# Designing an antibody Fv against a phage tail assembly protein

The target is a phage tail assembly protein from Pseudomonadota: MSTVPLSKPITAHGEETAELNFREPTTEDVMQIGVPQLLIPSADGESVGVEVRTKVVGQYIARLAAIPMSSVKQLSIKDFNACTGVVMGFFNGGAE

The starting Fv, with VH and VL each numbered sequentially: VH: EVQLVESGGGLVQPGGSLRLSCAASGYTLSDYSIHWVRQAPGKGLEWIGGIWFEEGFKIFSPKFKGRFTISADTSKNTAYLQMNSLRAEDTAVYYCARGVGFLLLDYWGQGTLVTVSS VL: DIQMTQSPSSLSASVGDRVTITCRASSSIGSWLFHWYQQKPGKAPKLLIYSASFLYSGVPSRFSGSRSGTDFTLTISSLQPEDFATYYCQQFSKRITFGQGTKVEIK

Here is the predicted structure of the unmutated complex.
């Protein structure tokens, strides 16, 4: 369980919410939502980029913090980026 | 039980070539990326390049592109580093490592020493 | 390319001390692209912390990682004799690069 304190509170389930608590994703979550990234090799073969799939990250925030997507949309960009870090961190799998 | 074992290091003259092997056991090689990292004596770690099997691409640091090539034989569960046009500054311990997620390298071999000297 | 500058290059500390090692990135990177490794003399590196702050399996809880802006910090809360090692940070923005290493020696 990872916690993200919010710099700007949101409304979730009819209540003011100042932090989000993230459970770890399950295999079922991944099968339903997909992975939040794409690996994009450069044409010259010298780099590989990680494209963050922001809509997928939003779906994981809603699922893992147990809030509606309407609440996710209330997040400030700063708070959304903090949540992105937590979500993306779960997808360094095999690190157990 | 996951293990990576490098082999094929040794003494080679400048301008020479050498092929290193990385034998994987305890898992299927093609399920994860494989990376080569070297360490010159008394120096830090230097990434050479990697191969991603499922995605089907290879990436090399610009320093090594054109001289070094990564390949694999999945039937032998083994990856290879082909090194050409070797120079004295290529003297190092060469590691292979398994890549996961955003390239955290979770398992490393013990390394094989390559010495380039006349 | 993103440059990783580790500090200090080396340090000496006593058993039980709190030790802090910093890597500074030349520009902003996501925490999920940043990892710490431990290397003992004559051995291969071992993964210590991934995604800036997650402990790898089997790593003692005295190790922790954090990020503030472009500064990534590895902390050993109470140094033990087995923590003699060189510590490397790693980033993966477009390709892997490592910091130059921090050697931790016991007084």
């Amino acid at each position: 369980m990872s916690t993200v304190p919010l710099s700007k509170p949101i409304t979730a389930h009819g209540e003011e919410t100042a932090e989000l608590n993230f459970r770890e994703p399950t295999t079922e979550d991944v099968m339903q939502i997909g992975v939040p990234q794409l690996l994009i090799p450069s044409a010259d073969g010298e780099s590989v980029g990680v494209e963050v799939r922001t809509k997928v990250v939003g779906q994981y925030i809603a699922r893992l913090a147990a809030i509606p997507m309407s609440s996710v949309k209330q997040l400030s960009i700063k708070d959304f980026n903090a949540c992105t870090g937590v979500v993306m961190g779960f997808f360094n799998g095999g690190a157990e | 039980e996951v293990q990576l074992v490098e082999s094929g290091g040794g003494l080679v003259q400048p301008g020479g070539s050498l092929r290193l092997s990385c034998a994987a056991s305890g898992y299927t090689l093609s399920d994860y990326s494989i990376h080569w990292v070297r360490q010159a004596p008394g120096k830090g770690l230097e990434w050479i390049g990697g191969i991603w099997f499922e995605e089907g691409f290879k990436i090399f640091s610009p320093k090594f592109k054109g001289r070094f090539t990564i390949s694999a034989d999945t039937s032998k569960n083994t990856a290879y580093l082909q090194m050409n046009s070797l120079r004295a500054e290529d003297t190092a311990v060469y590691y292979c490592a398994r890549g996961v997620g955003f390239l955290l390298l979770d398992y490393w071999g013990q390394g094989t020493l390559v010495t380039v000297s006349s | 390319d993103i440059q990783m500058t580790q500090s200090p290059s080396s340090l000496s500390a006593s058993v039980g001390d709190r030790v802090t090692i910093t890597c500074r990135a030349s520009s902003s990177i996501g925490s999920w692209l940043f990892h710490w490794y431990q290397q003992k003399p004559g051995k291969a590196p071992k993964l210590l912390i991934y995604s800036a702050s997650f402990l790898y399996s089997g790593v003692p809880s005295r190790f922790s990682g954090s990020r503030s802006g472009t500064d990534f910090t590895l902390t050993i809360s109470s140094l033990q004799p087995e923590d003699f090692a060189t510590y490397y940070c790693q980033q993966f923005s477009k390709r892997i690069t490592f910091g130059q290493g921090t050697k931790v020696e016991i007084k």

All structures and binding outcomes here are computer predictions, not measurements.

## Around target Asn92

The first step puts lysine in place of VL Tyr50, and predicted affinity stays about level. The tyrosine, a framework residue, rests against target Asn92. Lysine keeps that contact and adds a hydrogen bond to the Asn92 backbone, while VH Val100 reaches target Gly93. These additions bring no evident benefit, so tyrosine stays.

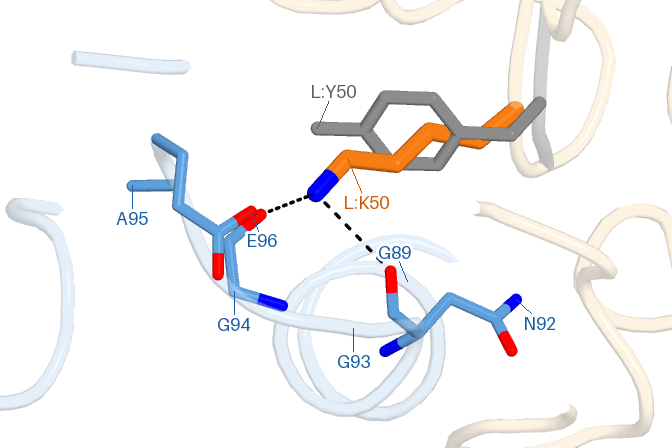
Lysine (orange) in place of VL Tyr50 (gray), with target Gly89 and Asn92 through Glu96 in blue. The close-ups each come from a single predicted structure, whose polar contacts are dashed; some don't hold up in repeat predictions, and the text doesn't count them.

With threonine in place of VH Leu104, in CDR-H3, predicted affinity rises. Leucine touches target Asn92 and Ala95. Threonine gives up Ala95 but stays against Asn92 and hydrogen-bonds to its backbone. Nearby, VL Ser51 meets target Gly89 and bonds to its backbone, while VH Phe102 loses target Phe91 and VL Phe92 loses target Val50. A small polar side chain probably suits the exposed backbone at this helix end better than a purely hydrophobic one. The mutation is carried forward.

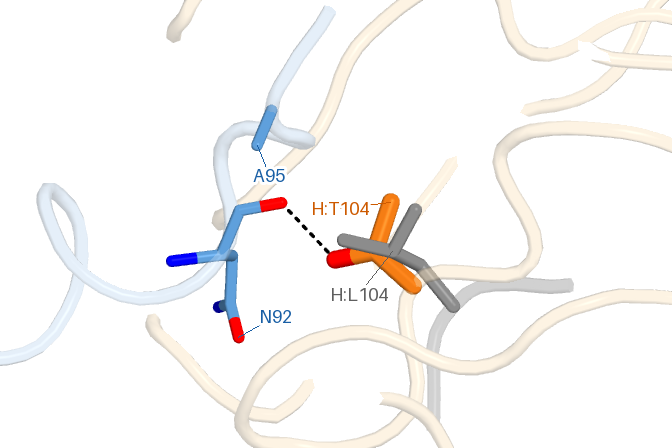
Threonine in place of VH Leu104, beside target Asn92 and Ala95.

## CDR-L3 and the strand at target Val48

Glutamine in place of VL Lys94 is predicted to be tolerated, ranking about even with the best design so far. Lysine lies against target Ser47 and makes a backbone-to-backbone hydrogen bond with target Val48. Glutamine drops the Ser47 contact but keeps the bond, which needs no particular side chain. The mutation is not adopted at this step.

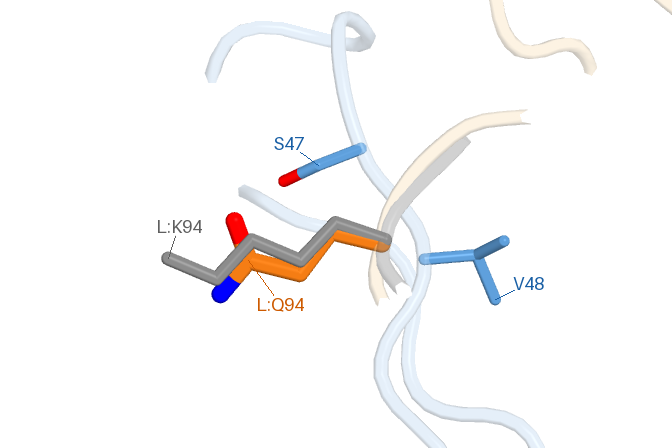
Glutamine in place of VL Lys94, with target Ser47 and Val48.

Arginine in place of VL Lys94 also leaves the ranking essentially unchanged. It preserves the lysine's contacts, and neighbouring VL Arg95 gains a salt bridge to target Glu46. Since lysine, glutamine and arginine fare alike, the backbone pairing seems to matter more here than the charge. Lysine remains.

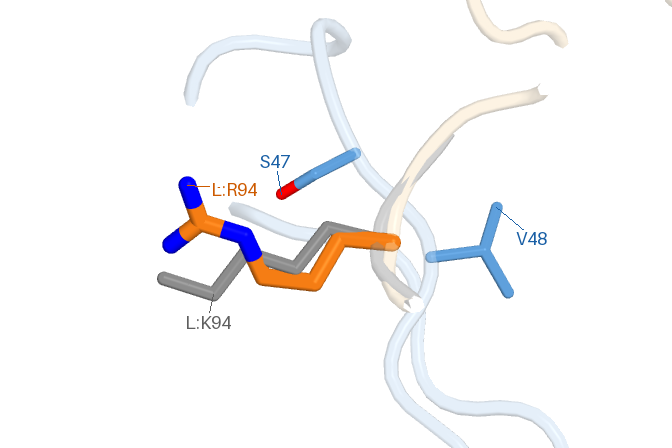
Arginine in place of VL Lys94, with target Ser47 and Val48.

## CDR-H3 and CDR-L1, between the target's strands and helix

The next step combines threonine in place of VH Phe102 with glutamine in place of VL Lys94, and the pair comes out ahead in the prediction. The phenylalanine touches target Gln37, Val50, Met88 and Asn92, and its backbone bonds to Asn92. Threonine lets go of Met88, keeps Gln37, Val50 and the backbone bond, and adds a side-chain hydrogen bond to Asn92. Glutamine again loses target Ser47 while staying paired with Val48.

Elsewhere, VH Trp52 gains target Leu39, VL His35 meets target Asn92, and VL Phe92 recovers target Val50. Because the glutamine alone makes little difference on the same background, threonine is the likely source of the gain. Both mutations are carried forward.

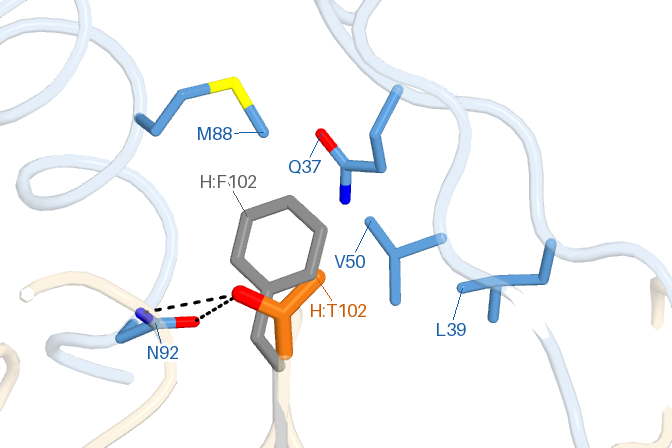
Threonine in place of VH Phe102, among target Gln37, Leu39, Val50, Met88 and Asn92.

Asparagine in place of the new VH Thr102 ranks worse. It still bonds to target Asn92 and touches Val50, and it turns the contact with target Gln37 into a hydrogen bond, but VL His35 loses Asn92. Polarity alone is apparently not enough. Threonine's compact, branched shape and methyl group may fit this partly hydrophobic spot better than an amide, and threonine stays.

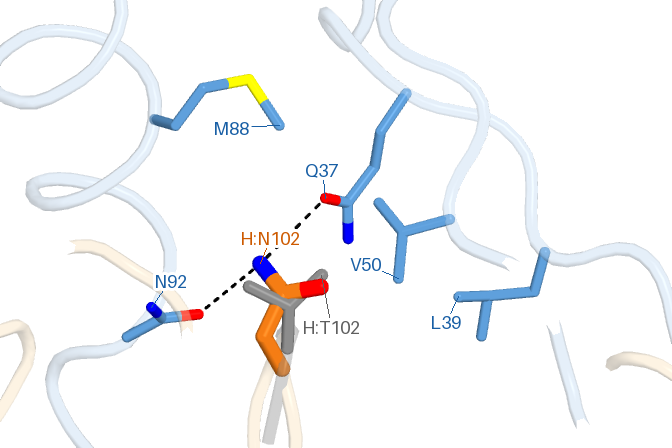
Asparagine in place of VH Thr102, among target Gln37, Leu39, Val50, Met88 and Asn92.

Aspartate in place of VH Lys58, together with valine in place of VL Trp32, is predicted to impair binding severely. VH position 58 only grazes target Gly45 with either side chain. The tryptophan spans target Val52, Thr84, Gly85 and Met88, and its backbone bonds to Asn92, whereas valine retains only Gly85 and Met88. VH Thr102 also loses target Gln37 and Val50, and VL Ser51 loses its bond to target Gly89. New contacts from VL Tyr50 and Tyr56 to target glycines do not compensate.

Removing the broad indole ring is a plausible cause, but neither mutation is tested alone, so the charge reversal may contribute. Neither is kept.

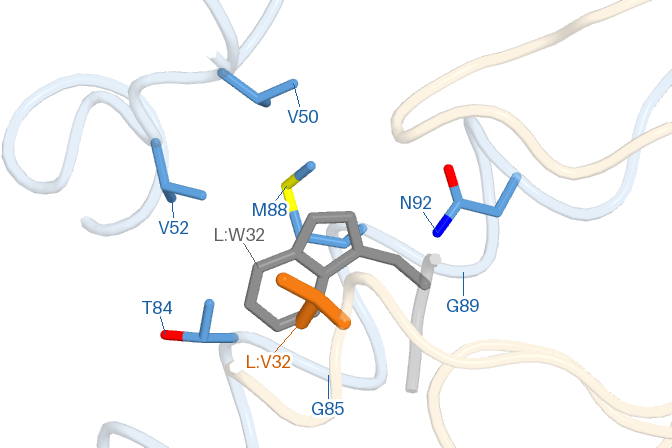
Valine in place of VL Trp32, with target residues including Val52, Thr84, Gly85, Met88 and Asn92.

## CDR-H3 and the target's C-terminal tail

Predicted affinity falls sharply with tryptophan in place of VH Arg98. In the best design so far, this arginine hydrogen-bonds to the backbone of target Ala95, while tryptophan finds no stable contact with the target. The effects spread: despite a few gains elsewhere, VH Trp52 loses target Val48, VH Val100 loses target Asn92, and VH Thr102 loses target Val50. The mutation is dropped.

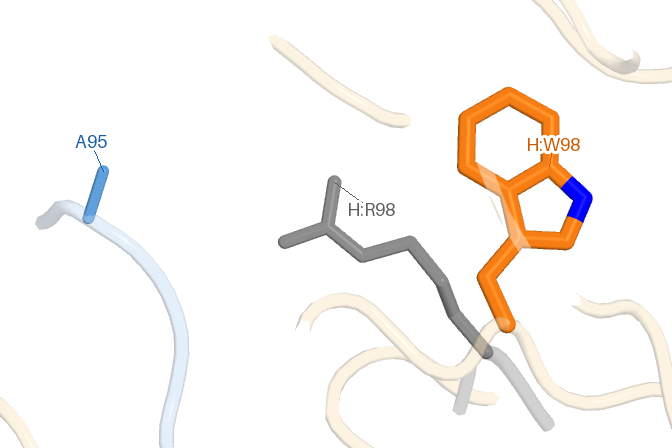
Tryptophan in place of VH Arg98, near target Ala95.

Isoleucine in place of VH Arg98 likewise ranks far worse. It too has no lasting hold on the target. VH Asp106 and Tyr107 pick up bonds to the tail's backbone, but VH Trp52 loses target Leu39 and Val48, and VH Val100 again loses target Asn92. Two differently shaped hydrophobic residues disturb some of the same distant contacts, which suggests that arginine helps organize the binding site from the base of CDR-H3. It is retained.

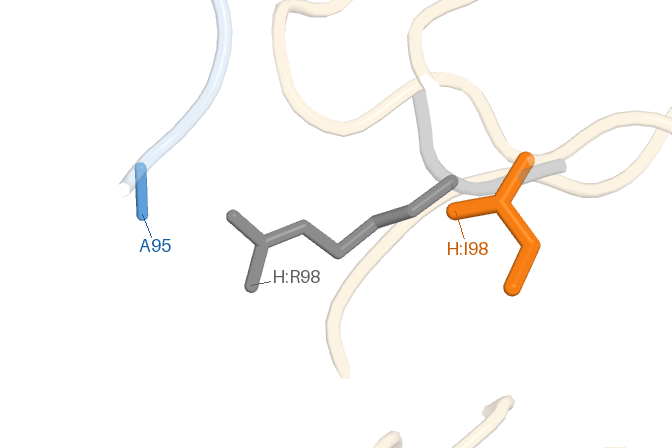
Isoleucine in place of VH Arg98, near target Ala95.

Arginine in place of VH Val100 is predicted to improve binding. Valine simply touches target Asn92 and Gly94. Arginine lies along Asn92 and Gly93, bonds to the backbones of Gly93 and Gly94, and forms a salt bridge with target Glu96. A long, positively charged hydrogen-bond donor seems well matched to an acidic tail whose glycines leave the backbone accessible.

VL Leu33 also gains target Val50. VH Arg98 loses its bond to target Ala95, so that bond alone probably does not explain the two preceding results. With VH Arg100, this becomes the best design so far.

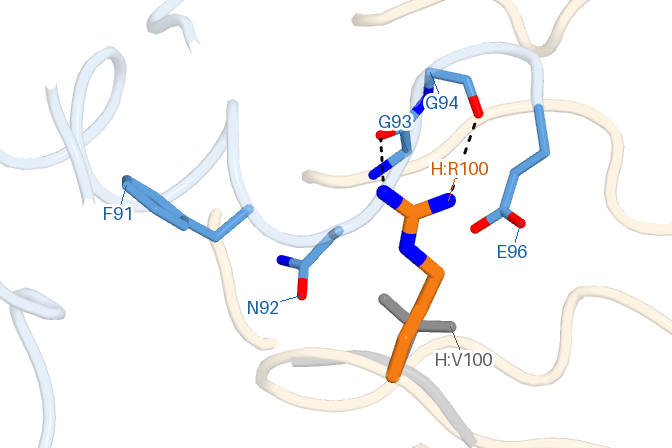
Arginine in place of VH Val100, with target Phe91, Asn92, Gly93, Gly94 and Glu96.

## CDR-L2 against the helix

Arginine in place of VL Ser51 comes out far behind in the prediction. Serine sits close against target Gly89, bonding to its backbone and to target Asn92. The arginine variant cannot be placed on the target reliably, so there are no new contacts to interpret. There may simply be too little room for a long side chain this close to the helix. Serine stays.

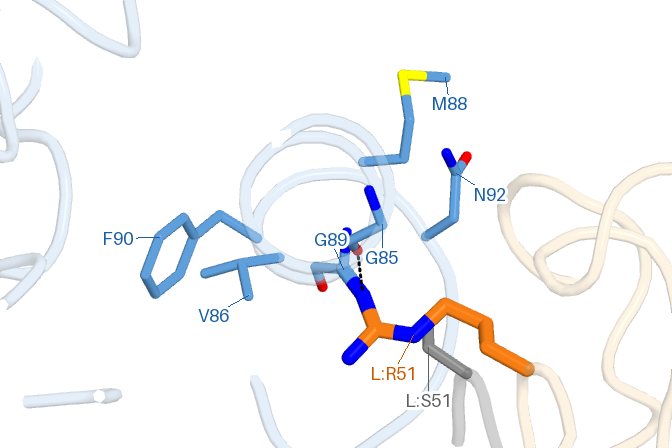
Arginine in place of VL Ser51, with target Gly85, Val86, Met88, Gly89, Phe90 and Asn92.

## CDR-L3 and CDR-H2 on the hydrophobic strands

Tyrosine in place of VL Phe92 is predicted to be strongly damaging. Both rings contact target Val48 and Val50, and tyrosine adds a hydrogen bond to the Val48 backbone. VL Arg95 even gains contacts with target Glu46 and Ser47, including a salt bridge, though VH Thr102 loses target Gln37 and VL Leu33 loses target Val50. The contacts do not explain so large a drop. One possibility is that burying the hydroxyl costs more than its bond returns. Phenylalanine is kept.

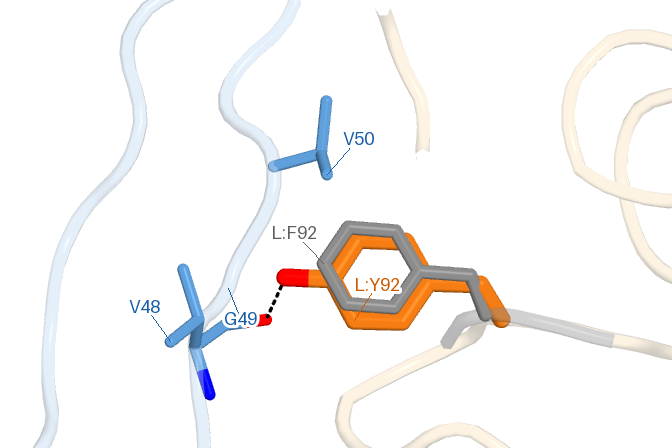
Tyrosine in place of VL Phe92, beside target Val48, Gly49 and Val50.

Tryptophan in place of VL Ser93 makes no appreciable difference to the prediction. Serine only brushes target Val48 and Val50, and tryptophan makes no consistent contact, so the side chain probably points away from the interface. VL Trp32 loses target Val52 and VL Leu33 loses target Val50 without apparent cost. The mutation is not taken up.

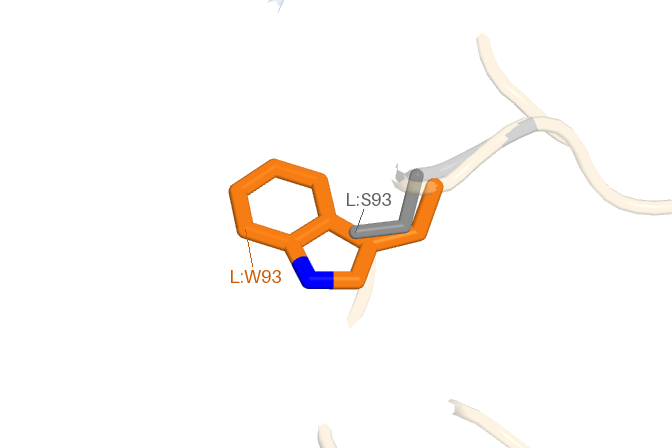
Tryptophan in place of VL Ser93, with no target residue close enough to show.

With tyrosine in place of VH Phe57, predicted affinity falls steeply. This CDR-H2 phenylalanine covers a hydrophobic patch formed by target Leu39, Pro41 and Val48, of which tyrosine holds only Pro41. VH Ile59 also loses target Pro41, and VL Leu33 loses target Val50. The added hydroxyl plausibly displaces the ring from its nonpolar seat, and phenylalanine remains.

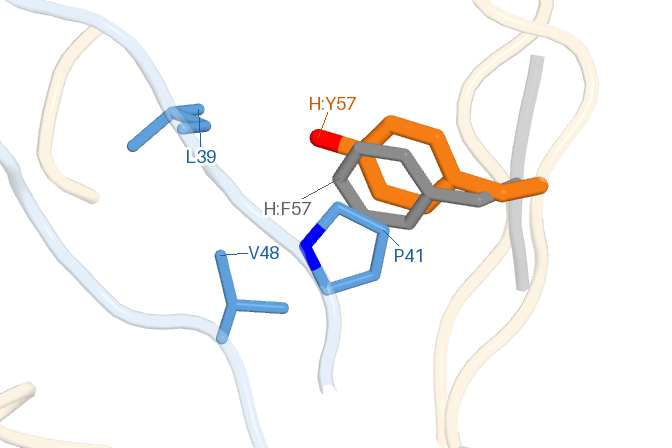
Tyrosine in place of VH Phe57, with target Leu39, Pro41 and Val48.

Isoleucine in place of VL Phe92 ranks far worse than the best design so far. The shorter side chain hardly reaches target Val48 and Val50, where the ring sits. Contacts with the helix suffer too: VL His35 loses target Asn92 and VL Ser51 loses target Gly89, although VL Tyr50 now touches that glycine. Read alongside the tyrosine result, this suggests that the position needs both the reach of a ring and a nonpolar tip. The mutation is discarded.

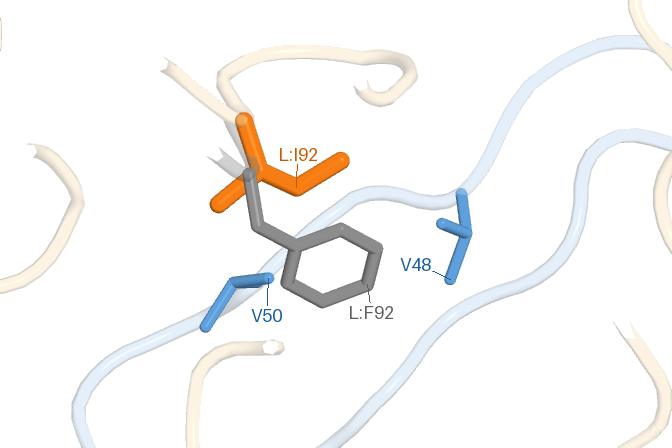
Isoleucine in place of VL Phe92, beside target Val48 and Val50.

## The whole interface

The best design overall carries VH Arg100, Thr102 and Thr104 with VL Gln94. It ranks far better than the starting Fv, and its interface is predicted with confidence.

Its sequence: VH: EVQLVESGGGLVQPGGSLRLSCAASGYTLSDYSIHWVRQAPGKGLEWIGGIWFEEGFKIFSPKFKGRFTISADTSKNTAYLQMNSLRAEDTAVYYCARGRGTLTLDYWGQGTLVTVSS VL: DIQMTQSPSSLSASVGDRVTITCRASSSIGSWLFHWYQQKPGKAPKLLIYSASFLYSGVPSRFSGSRSGTDFTLTISSLQPEDFATYYCQQFSQRITFGQGTKVEIK

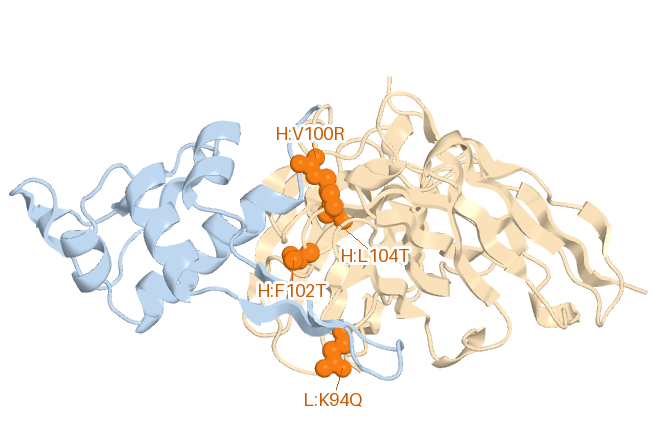
The final complex, with the target in pale blue, the Fv in pale orange and the mutated side chains as orange spheres.

The predictions favor a binder that treats the target's strands, helix and tail differently. On the strands, target Leu39, Pro41, Val48 and Val50 call for hydrophobic cover, supplied by VH Trp52, Phe57 and Ile59 and by VL Phe92. Tyrosine is best avoided at both phenylalanine positions, as is a shorter aliphatic residue at VL 92. VL 94 pairs with the strand through its backbone and accepts several long polar side chains.

Along the helix, the predictions favor small hydroxyl-bearing residues around target Gly89 and Asn92: serine at VL 51 and threonine at VH 102 and 104. Each ranks above the larger residues compared with it. The broad ring of VL Trp32 is probably worth keeping too, though that evidence comes from a double mutation.

At the tail, they favor arginine at VH 98 and 100, both of which form salt bridges with target Glu96 in the final model, over the hydrophobic alternatives seen there. Across the site, an extra hydrogen bond appears to help only when the side chain also fits its surroundings.